# Side-chain replacements in a nanobody against a STAS domain protein

The target is a STAS domain-containing protein from Thiocapsa.

Target sequence: MFASRQILNLELEEVDELAIIRLPDSQLTRLERDGFKTEMINIIGRGYRFFILDLSAVRFIDISALGAILSLLNTIGPNGRMVVCGLNHLLEDVFRLTNLNRVIEIQPDLAHARQALQAD

Starting nanobody, numbered sequentially along the chain: EVQLVESGGGLVQPGGSLRLSCAASGSISSDDDMAWYRQAPGKGRELVAGIGDEGFTIYADSVKGRFTISRDNAKNTLYLQMNSLRPEDTAVYYCAFNFNLLEPDSELGYWGQGTLVTVSS

Backbone model:
């Protein structure tokens, strides 16, 4: 059974050790980022092992938000795993240009992200 | 209102160094994102380096290890130290504030007039 709820500017779906986090707003900028970071730290503290961050609705992002995403990976630590999915073409190019795609696991969409975590 | 004035461009031989400065006037916070973009003739603006809150920085892969972005919040000034310059670095360099990271050619945000860097053997 899935548990789904909206917490601040995000949607959380929980399945066993997996937390699926979707950002329903098109912007991840300074104001939205601060609430997002706070809620993500709370979710990470609940003891999930796997995280999917679905950015498919995001069309605007700033440099500080990219930093926040990377810091969340560090907060999860070596015993956890985070997959980012749903990047549009422009955001995918930013991840590639900045080499974030080399440190953050990326999948095309939620279905592929779920499969990647299940195959292991 | 924010005004940005770049300086430090010029003609340099390959392997040389330049330091670009961007003096900002107006209200800019240490939490605000700032960036250097560049535009070669016939091409769109491309990100070179950016700096955000808590000092988080990003670099284009083509300049990583050679360029360093920094800012002095007391002087409201953004810097780009460019080392090991290559002919491919030839472009007009722009300082940006309140820009659209994903769509730099949209002309949103505050941009300086640009400073020309020419790397020629």
């Amino acid at each position: 059974m899935f548990a789904s709820r909206q917490i601040l500017n995000l949607e959380l779906e929980e399945v066993d050790e997996l937390a699926i986090i979707r950002l329903p707003d098109s912007q991840l900028t300074r104001l939205e980022r601060d609430g997002f970071k706070t809620e993500m730290i709370n979710i990470i503290g609940r003891g999930y092992r796997f995280f999917i961050l679905d950015l498919s609705a995001v069309r605007f992002i700033d440099i500080s938000a990219l930093g926040a995403i990377l810091s969340l990976l560090n907060t999860i630590g070596p015993n956890g795993r985070m997959v980012v999915c749903g990047l549009n073409h422009l955001l995918e190019d930013v991840f590639r240009l900045t080499n974030l795609n080399r440190v953050i696991e990326i999948q095309p969409d939620l279905a592929h992200a779920r499969q990647a975590l299940q195959a292991d | 209102e924010v005004q940005l004035v770049e300086s430090g461009g010029g003609l340099v031989q390959p392997g040389g160094s330049l330091r670009l400065s961007c003096a900002a006037s107006g209200s800019i916070s240490s939490d605000d994102d700032m960036a250097w973009y560049r535009q070669a003739p016939g091409k769109g603006r491309e990100l070179v380096a950016g700096i955000g809150d808590e000092g988080f920085t990003i670099y284009a892969d083509s300049v990583k290890g050679r360029f360093t972005i920094s800012r002095d919040n007391a002087k409201n000034t953004l810097y780009l130290q460019m080392n090991s310059l290559r002919p491919e670095d030839t472009a007009v360099y722009y300082c940006a504030f309140n820009f659209n990271l994903l769509e730099p050619d949209s002309e949103l945000g505050y941009w300086g007039q640009g400073t020309l860097v020419t790397v020629s053997s």

All structures and binding outcomes here are computational predictions, and none was measured.

## Design 1: F56Y

Binder F56, in CDR2, packed against target I63, L66, G67 and L70. Replacing it with tyrosine left predicted affinity about the same, so the starting sequence remained the parent. Tyrosine covered the same helical patch, suggesting that the ring did the work and the hydroxyl added little.

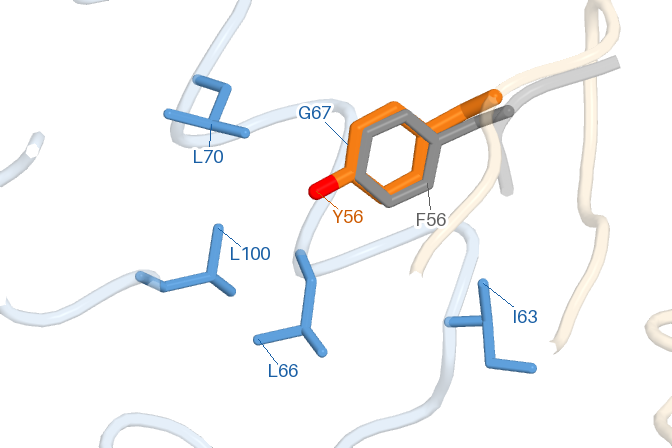
F56Y beside target I63, L66, G67 and L70, with the old side chain gray, the new one orange and target residues blue. These views use one predicted model apiece and draw its polar contacts as dashes; a bond that most other predictions lack is treated as absent in the text.

## Design 2: F99P

In CDR3, F99 rested on target I63. Proline was predicted to improve binding, and this design became the parent. P99 only grazed the target, but binder N100 gained hydrogen bonds to the backbone of target R59 and I61, and binder L101 paired its backbone with I61. Proline probably shaped the loop for these bonds, outweighing lost packing on target L90, V94 and L97.

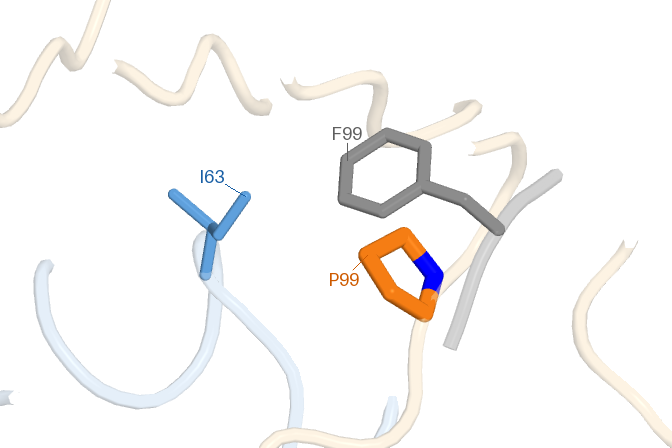
F99P beside target I63.

## Design 3: D32V

CDR1 residue D32 formed a salt bridge with target R30. Valine gave a predicted gain and was carried forward. It hardly touched R30, but binder D53 now packed on that arginine and binder E54 gained a salt bridge with target R33. Giving up one ion pair may have let CDR2 settle better against both arginines.

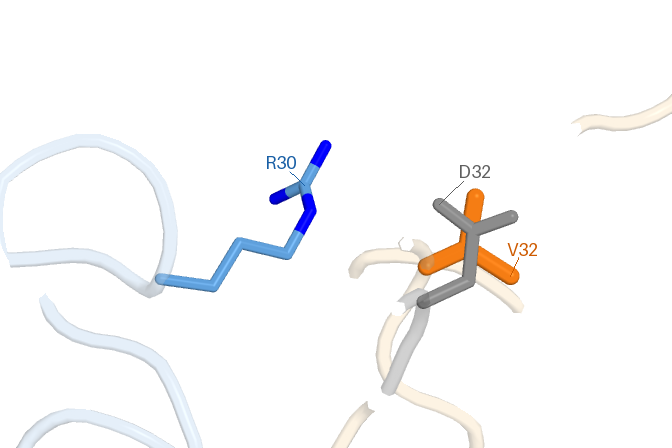
D32V beside target R30.

## Design 4: E103D + G109T

Within CDR3, E103 brushed target L90 and G109 had no stable contact. Predicted affinity was higher with both replacements, and the pair entered the parent. Neither position changed its contacts, although binder V32 now packed on target R30. The contacts do not clearly explain the gain, and neither replacement can be credited alone.

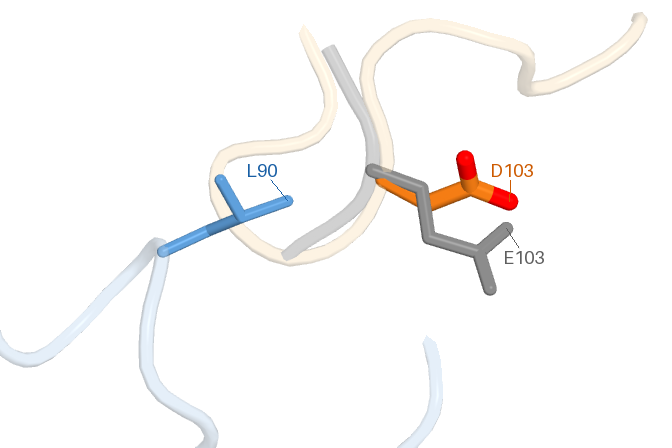
E103D beside target L90.

## Design 5: N100M

Binder N100 hydrogen-bonded to the backbone of target R59 and I61 and lay against F60. Methionine was predicted to impair binding severely, and the parent was kept. M100 lay on target T29 instead, binder L102 lost its hold on target N88, and binder E54 came near the like-charged target D34. Methionine cannot reproduce the amide's hydrogen bonds, which likely anchored CDR3.

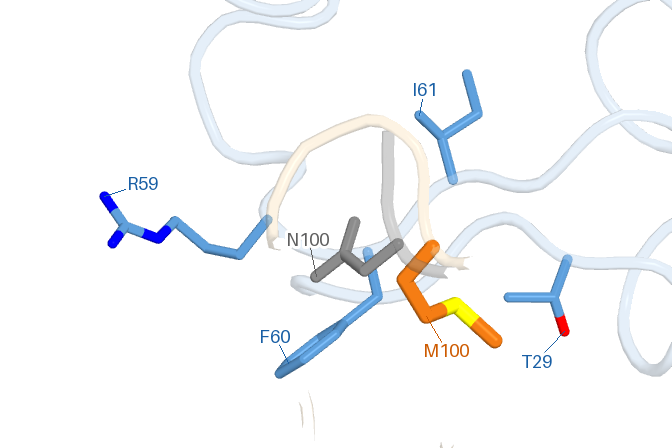
N100M with target T29, R59, F60 and I61.

## Design 6: G52I + N100P

G52 in CDR2 lightly touched target I63 and S64, while N100 bonded to the target's R59–I61 loop. The calculation strongly disfavored the pair, leaving the parent in place. No reliable binding pose emerged. Isoleucine may have crowded the helix, and proline lacks the asparagine amide, but the two effects could not be separated.

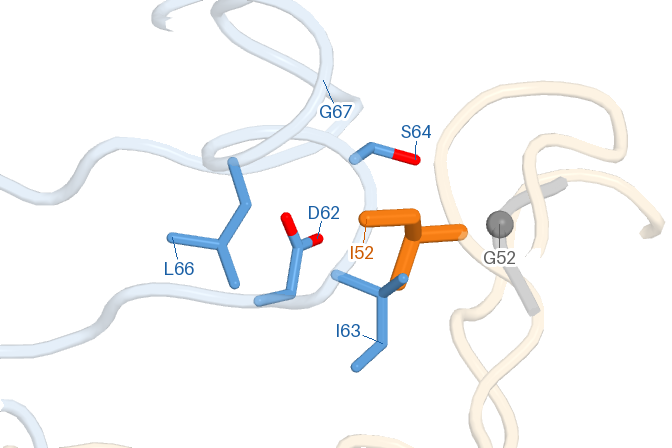
G52I, overlaid on the parent's pose, near target D62, I63, S64, L66 and G67.

## Design 7: Y59H + S106F

Y59 in CDR2 skimmed target L97 and T98, and S106 in CDR3 skimmed target F60. Predicted binding was essentially unchanged, and neither replacement was retained. H59 stayed peripheral, while binder I58 gained contact with target T98. F106 packed on F60 as binder L108 left it, so one contact may simply have substituted for another.

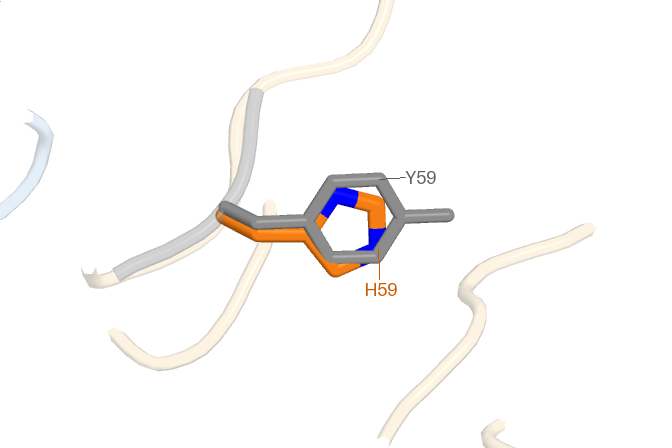
Y59H, with no target residue near enough to be drawn.

## Design 8: S106D + L108G

These CDR3 positions both faced target F60, which S106 grazed and L108 packed against. The pair brought neither a predicted gain nor a loss, and the parent stood. D106 packed on F60, while G108 made no lasting contact. The leucine thus appeared dispensable, at least with aspartate at 106.

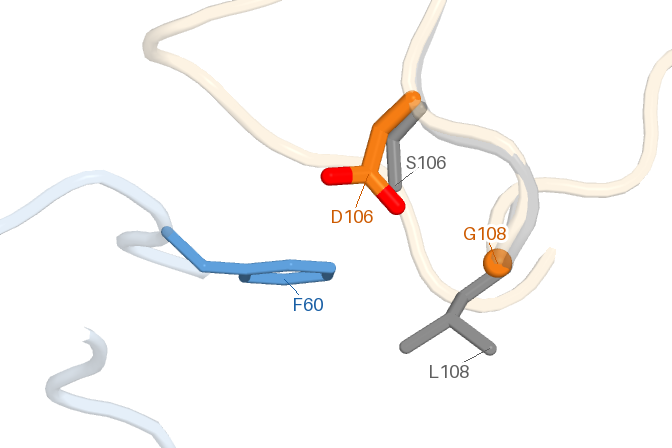
S106D + L108G beside target F60.

## Design 9: L108K

Binder L108, the leucine on target F60, was replaced alone. Predicted affinity held roughly level, so the parent kept its leucine. Lysine preserved the packing, presumably through its hydrocarbon stem, and added a hydrogen bond to target Q27. That bond may have gained little over bonding to water.

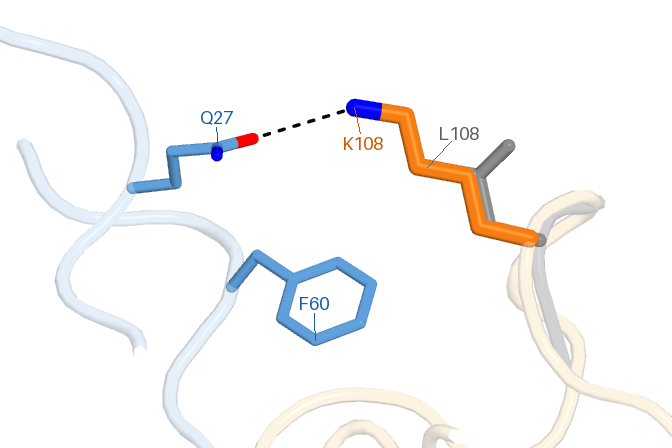
L108K with target Q27 and F60.

## Design 10: F56I + L102F

Binder F56 covered the target's I63–L70 patch. L102 in CDR3 nestled among target V58, R59, F60, I61, N88 and L91, with a backbone hydrogen bond to N88. Together the replacements produced a large predicted loss and were discarded. I56 reached only G67, and F102 kept only R59 and N88. Both remained hydrophobic yet lost packing, suggesting that shape mattered, though either could have dominated the loss.

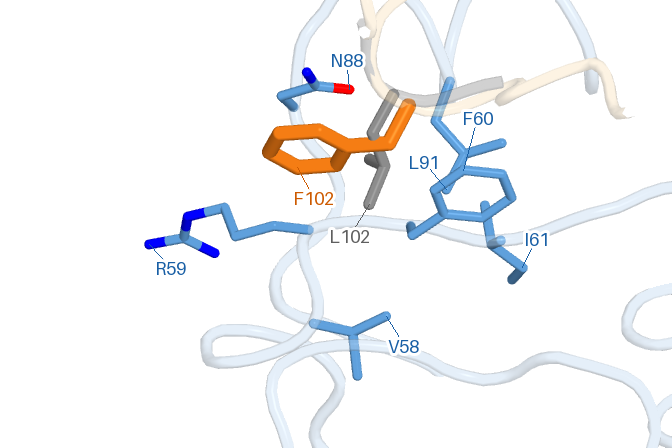
L102F among target V58, R59, F60, I61, N88 and L91.

## Design 11: D33E + F56Q

D33 in CDR1 packed on target D62 and I63 and hydrogen-bonded to the backbone of I63 and S64 and the side chain of S64. F56 lay on the same helix. This combination was predicted to weaken binding and was not adopted. E33 kept the backbone bonds but lost the one to the serine side chain, while Q56 scarcely reached the target. The longer acid, the missing ring or both could have been responsible.

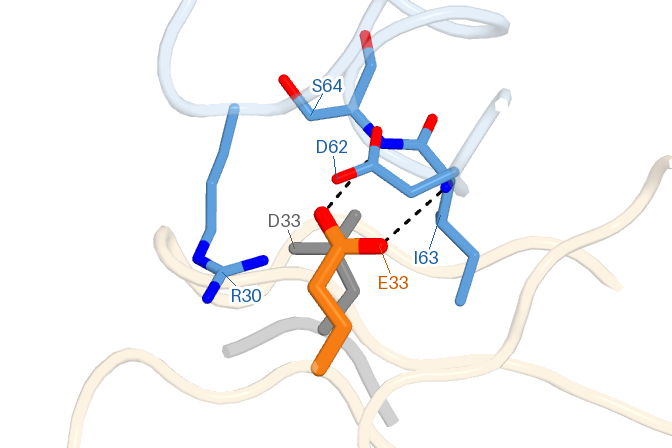
D33E with target R30, D62, I63 and S64.

## Design 12: D33S + L102Q

Binder D33 bonded to target I63 and S64 despite the nearby negative charge of D62, and L102 sat between the target's V58–I61 stretch and L91. Predicted affinity was lower, so the parent stayed. S33 removed the like-charge pairing but lost the hydrogen bonds. Q102 gained a bond to the V58 backbone while losing packing on V58 and F60. The lost interactions apparently outweighed these benefits, with each position's share unknown.

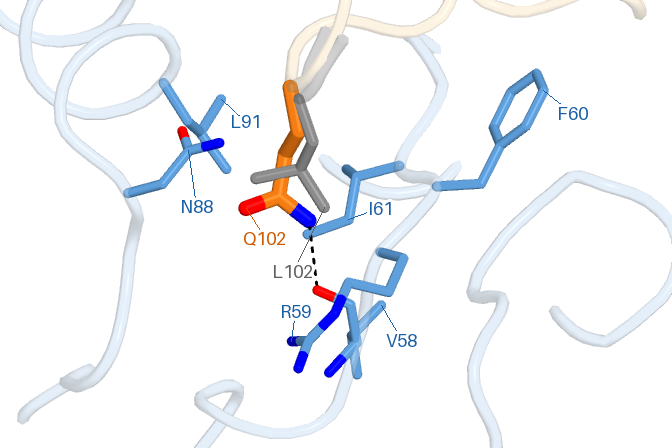
L102Q among target V58, R59, F60, I61, N88 and L91.

## Design 13: V32I + L101A

Binder V32 leaned on target R30. L101 in CDR3 paired its backbone with target I61 and packed on I61, D62, I63, L66 and L91. The calculation heavily disfavored this design, and it was set aside. I32 lost contact with the target, and A101 retained only the backbone bond. Emptying the leucine's hydrophobic site was a plausible cause, although V32I may also have contributed.

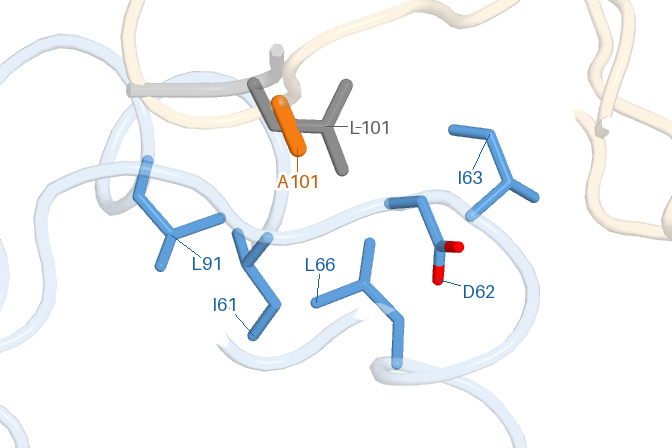
L101A with target I61, D62, I63, L66 and L91.

## Design 14: Y59L + L101P

Binder Y59 had only glancing contact with target L97 and T98, whereas L101 supplied both packing and a backbone bond. A predicted loss followed, and the parent was unchanged. L59 remained marginal, while P101 packed only on target I61 and lost the bond. Proline lacks both a backbone NH and leucine's reach, making it the likelier cause, though it was not tried alone.

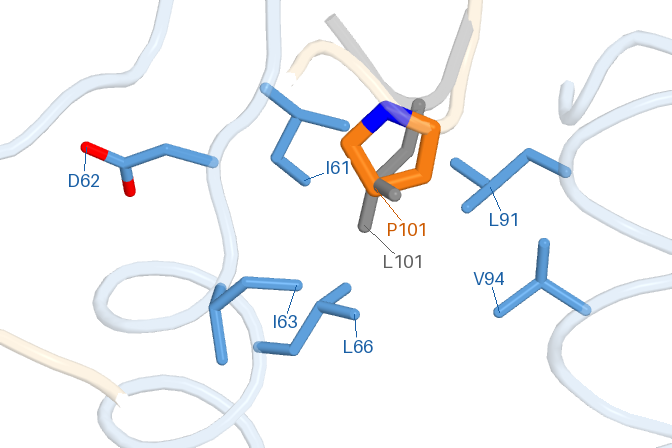
L101P with target I61, D62, I63, L66, L91 and V94.

## Design 15: G50F + L108E

G50 in CDR2 just reached target I63, and L108 rested on target F60. The pair was predicted to weaken binding greatly and was dropped. The complex could not be modelled with confidence. Since position 108 had tolerated lysine and, in a pair, glycine, crowding by F50 seemed the more likely cause, but an effect of the glutamate could not be excluded.

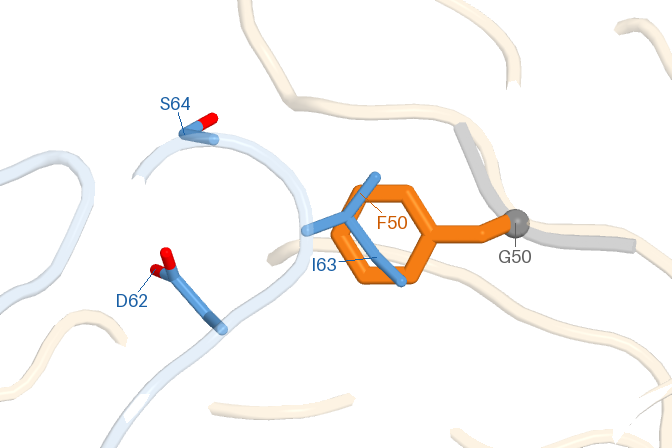
G50F, overlaid on the parent's pose, near target D62, I63 and S64.

## Design 16: V32W

Binder V32, which packed on target R30, was replaced alone. Tryptophan was predicted to impair binding, so valine stayed. W32 found no steady contact, and binder D53 and E54 lost their packing on target R30 and R33, respectively. The bulky ring probably disturbed the fit around these arginines.

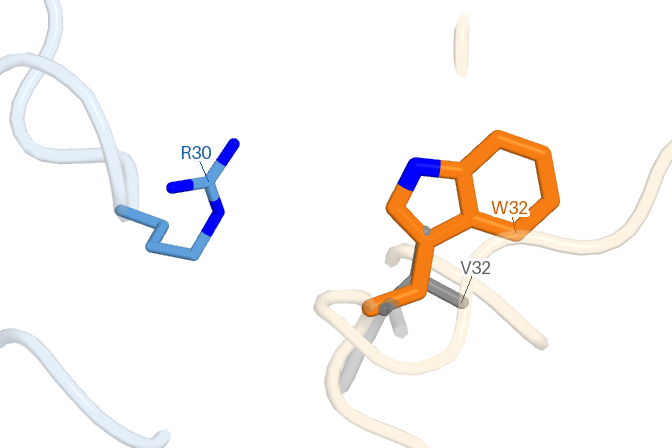
V32W beside target R30.

## The resulting nanobody and what the target favors

The best design came from Design 4 and carried D32V + F99P + E103D + G109T. Its predicted affinity was much higher than that of the starting nanobody, and its interface was modelled with confidence.

Final sequence: EVQLVESGGGLVQPGGSLRLSCAASGSISSDVDMAWYRQAPGKGRELVAGIGDEGFTIYADSVKGRFTISRDNAKNTLYLQMNSLRPEDTAVYYCAFNPNLLDPDSELTYWGQGTLVTVSS

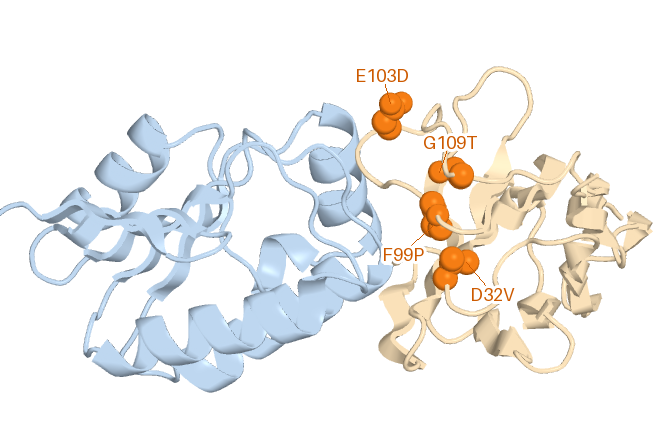
The final complex, with the target pale blue, the binder pale orange and side chains that differ from the start shown as orange spheres.

The predictions favored a CDR3 fitted closely to the target's V58–I61 loop: proline at 99, apparently for loop shape, and asparagine at 100 for hydrogen bonds to the target backbone. Leucines at 101 and 102 supplied hydrophobic packing, although their replacements were tested only in pairs.

Along the target's I63–L70 helix, the calculation favored an aromatic ring at binder 56, either phenylalanine or tyrosine, and aspartate at 33 for hydrogen bonds, with the alternatives to these again tried only in pairs. Near target R30, valine at 32 did better than aspartate or tryptophan. Binder D53 and E54 formed salt bridges with target R33, and framework D61 bonded to target L97 and N99, but these positions were never varied.

Binder positions 59, 106 and 108 tolerated several replacements without a predicted gain. The predictions argued against removing the amide at 100, adding bulk at 32, or disturbing the fit at 33, 56, 101 and 102, and, more tentatively, against large side chains in place of the glycines at 50 and 52.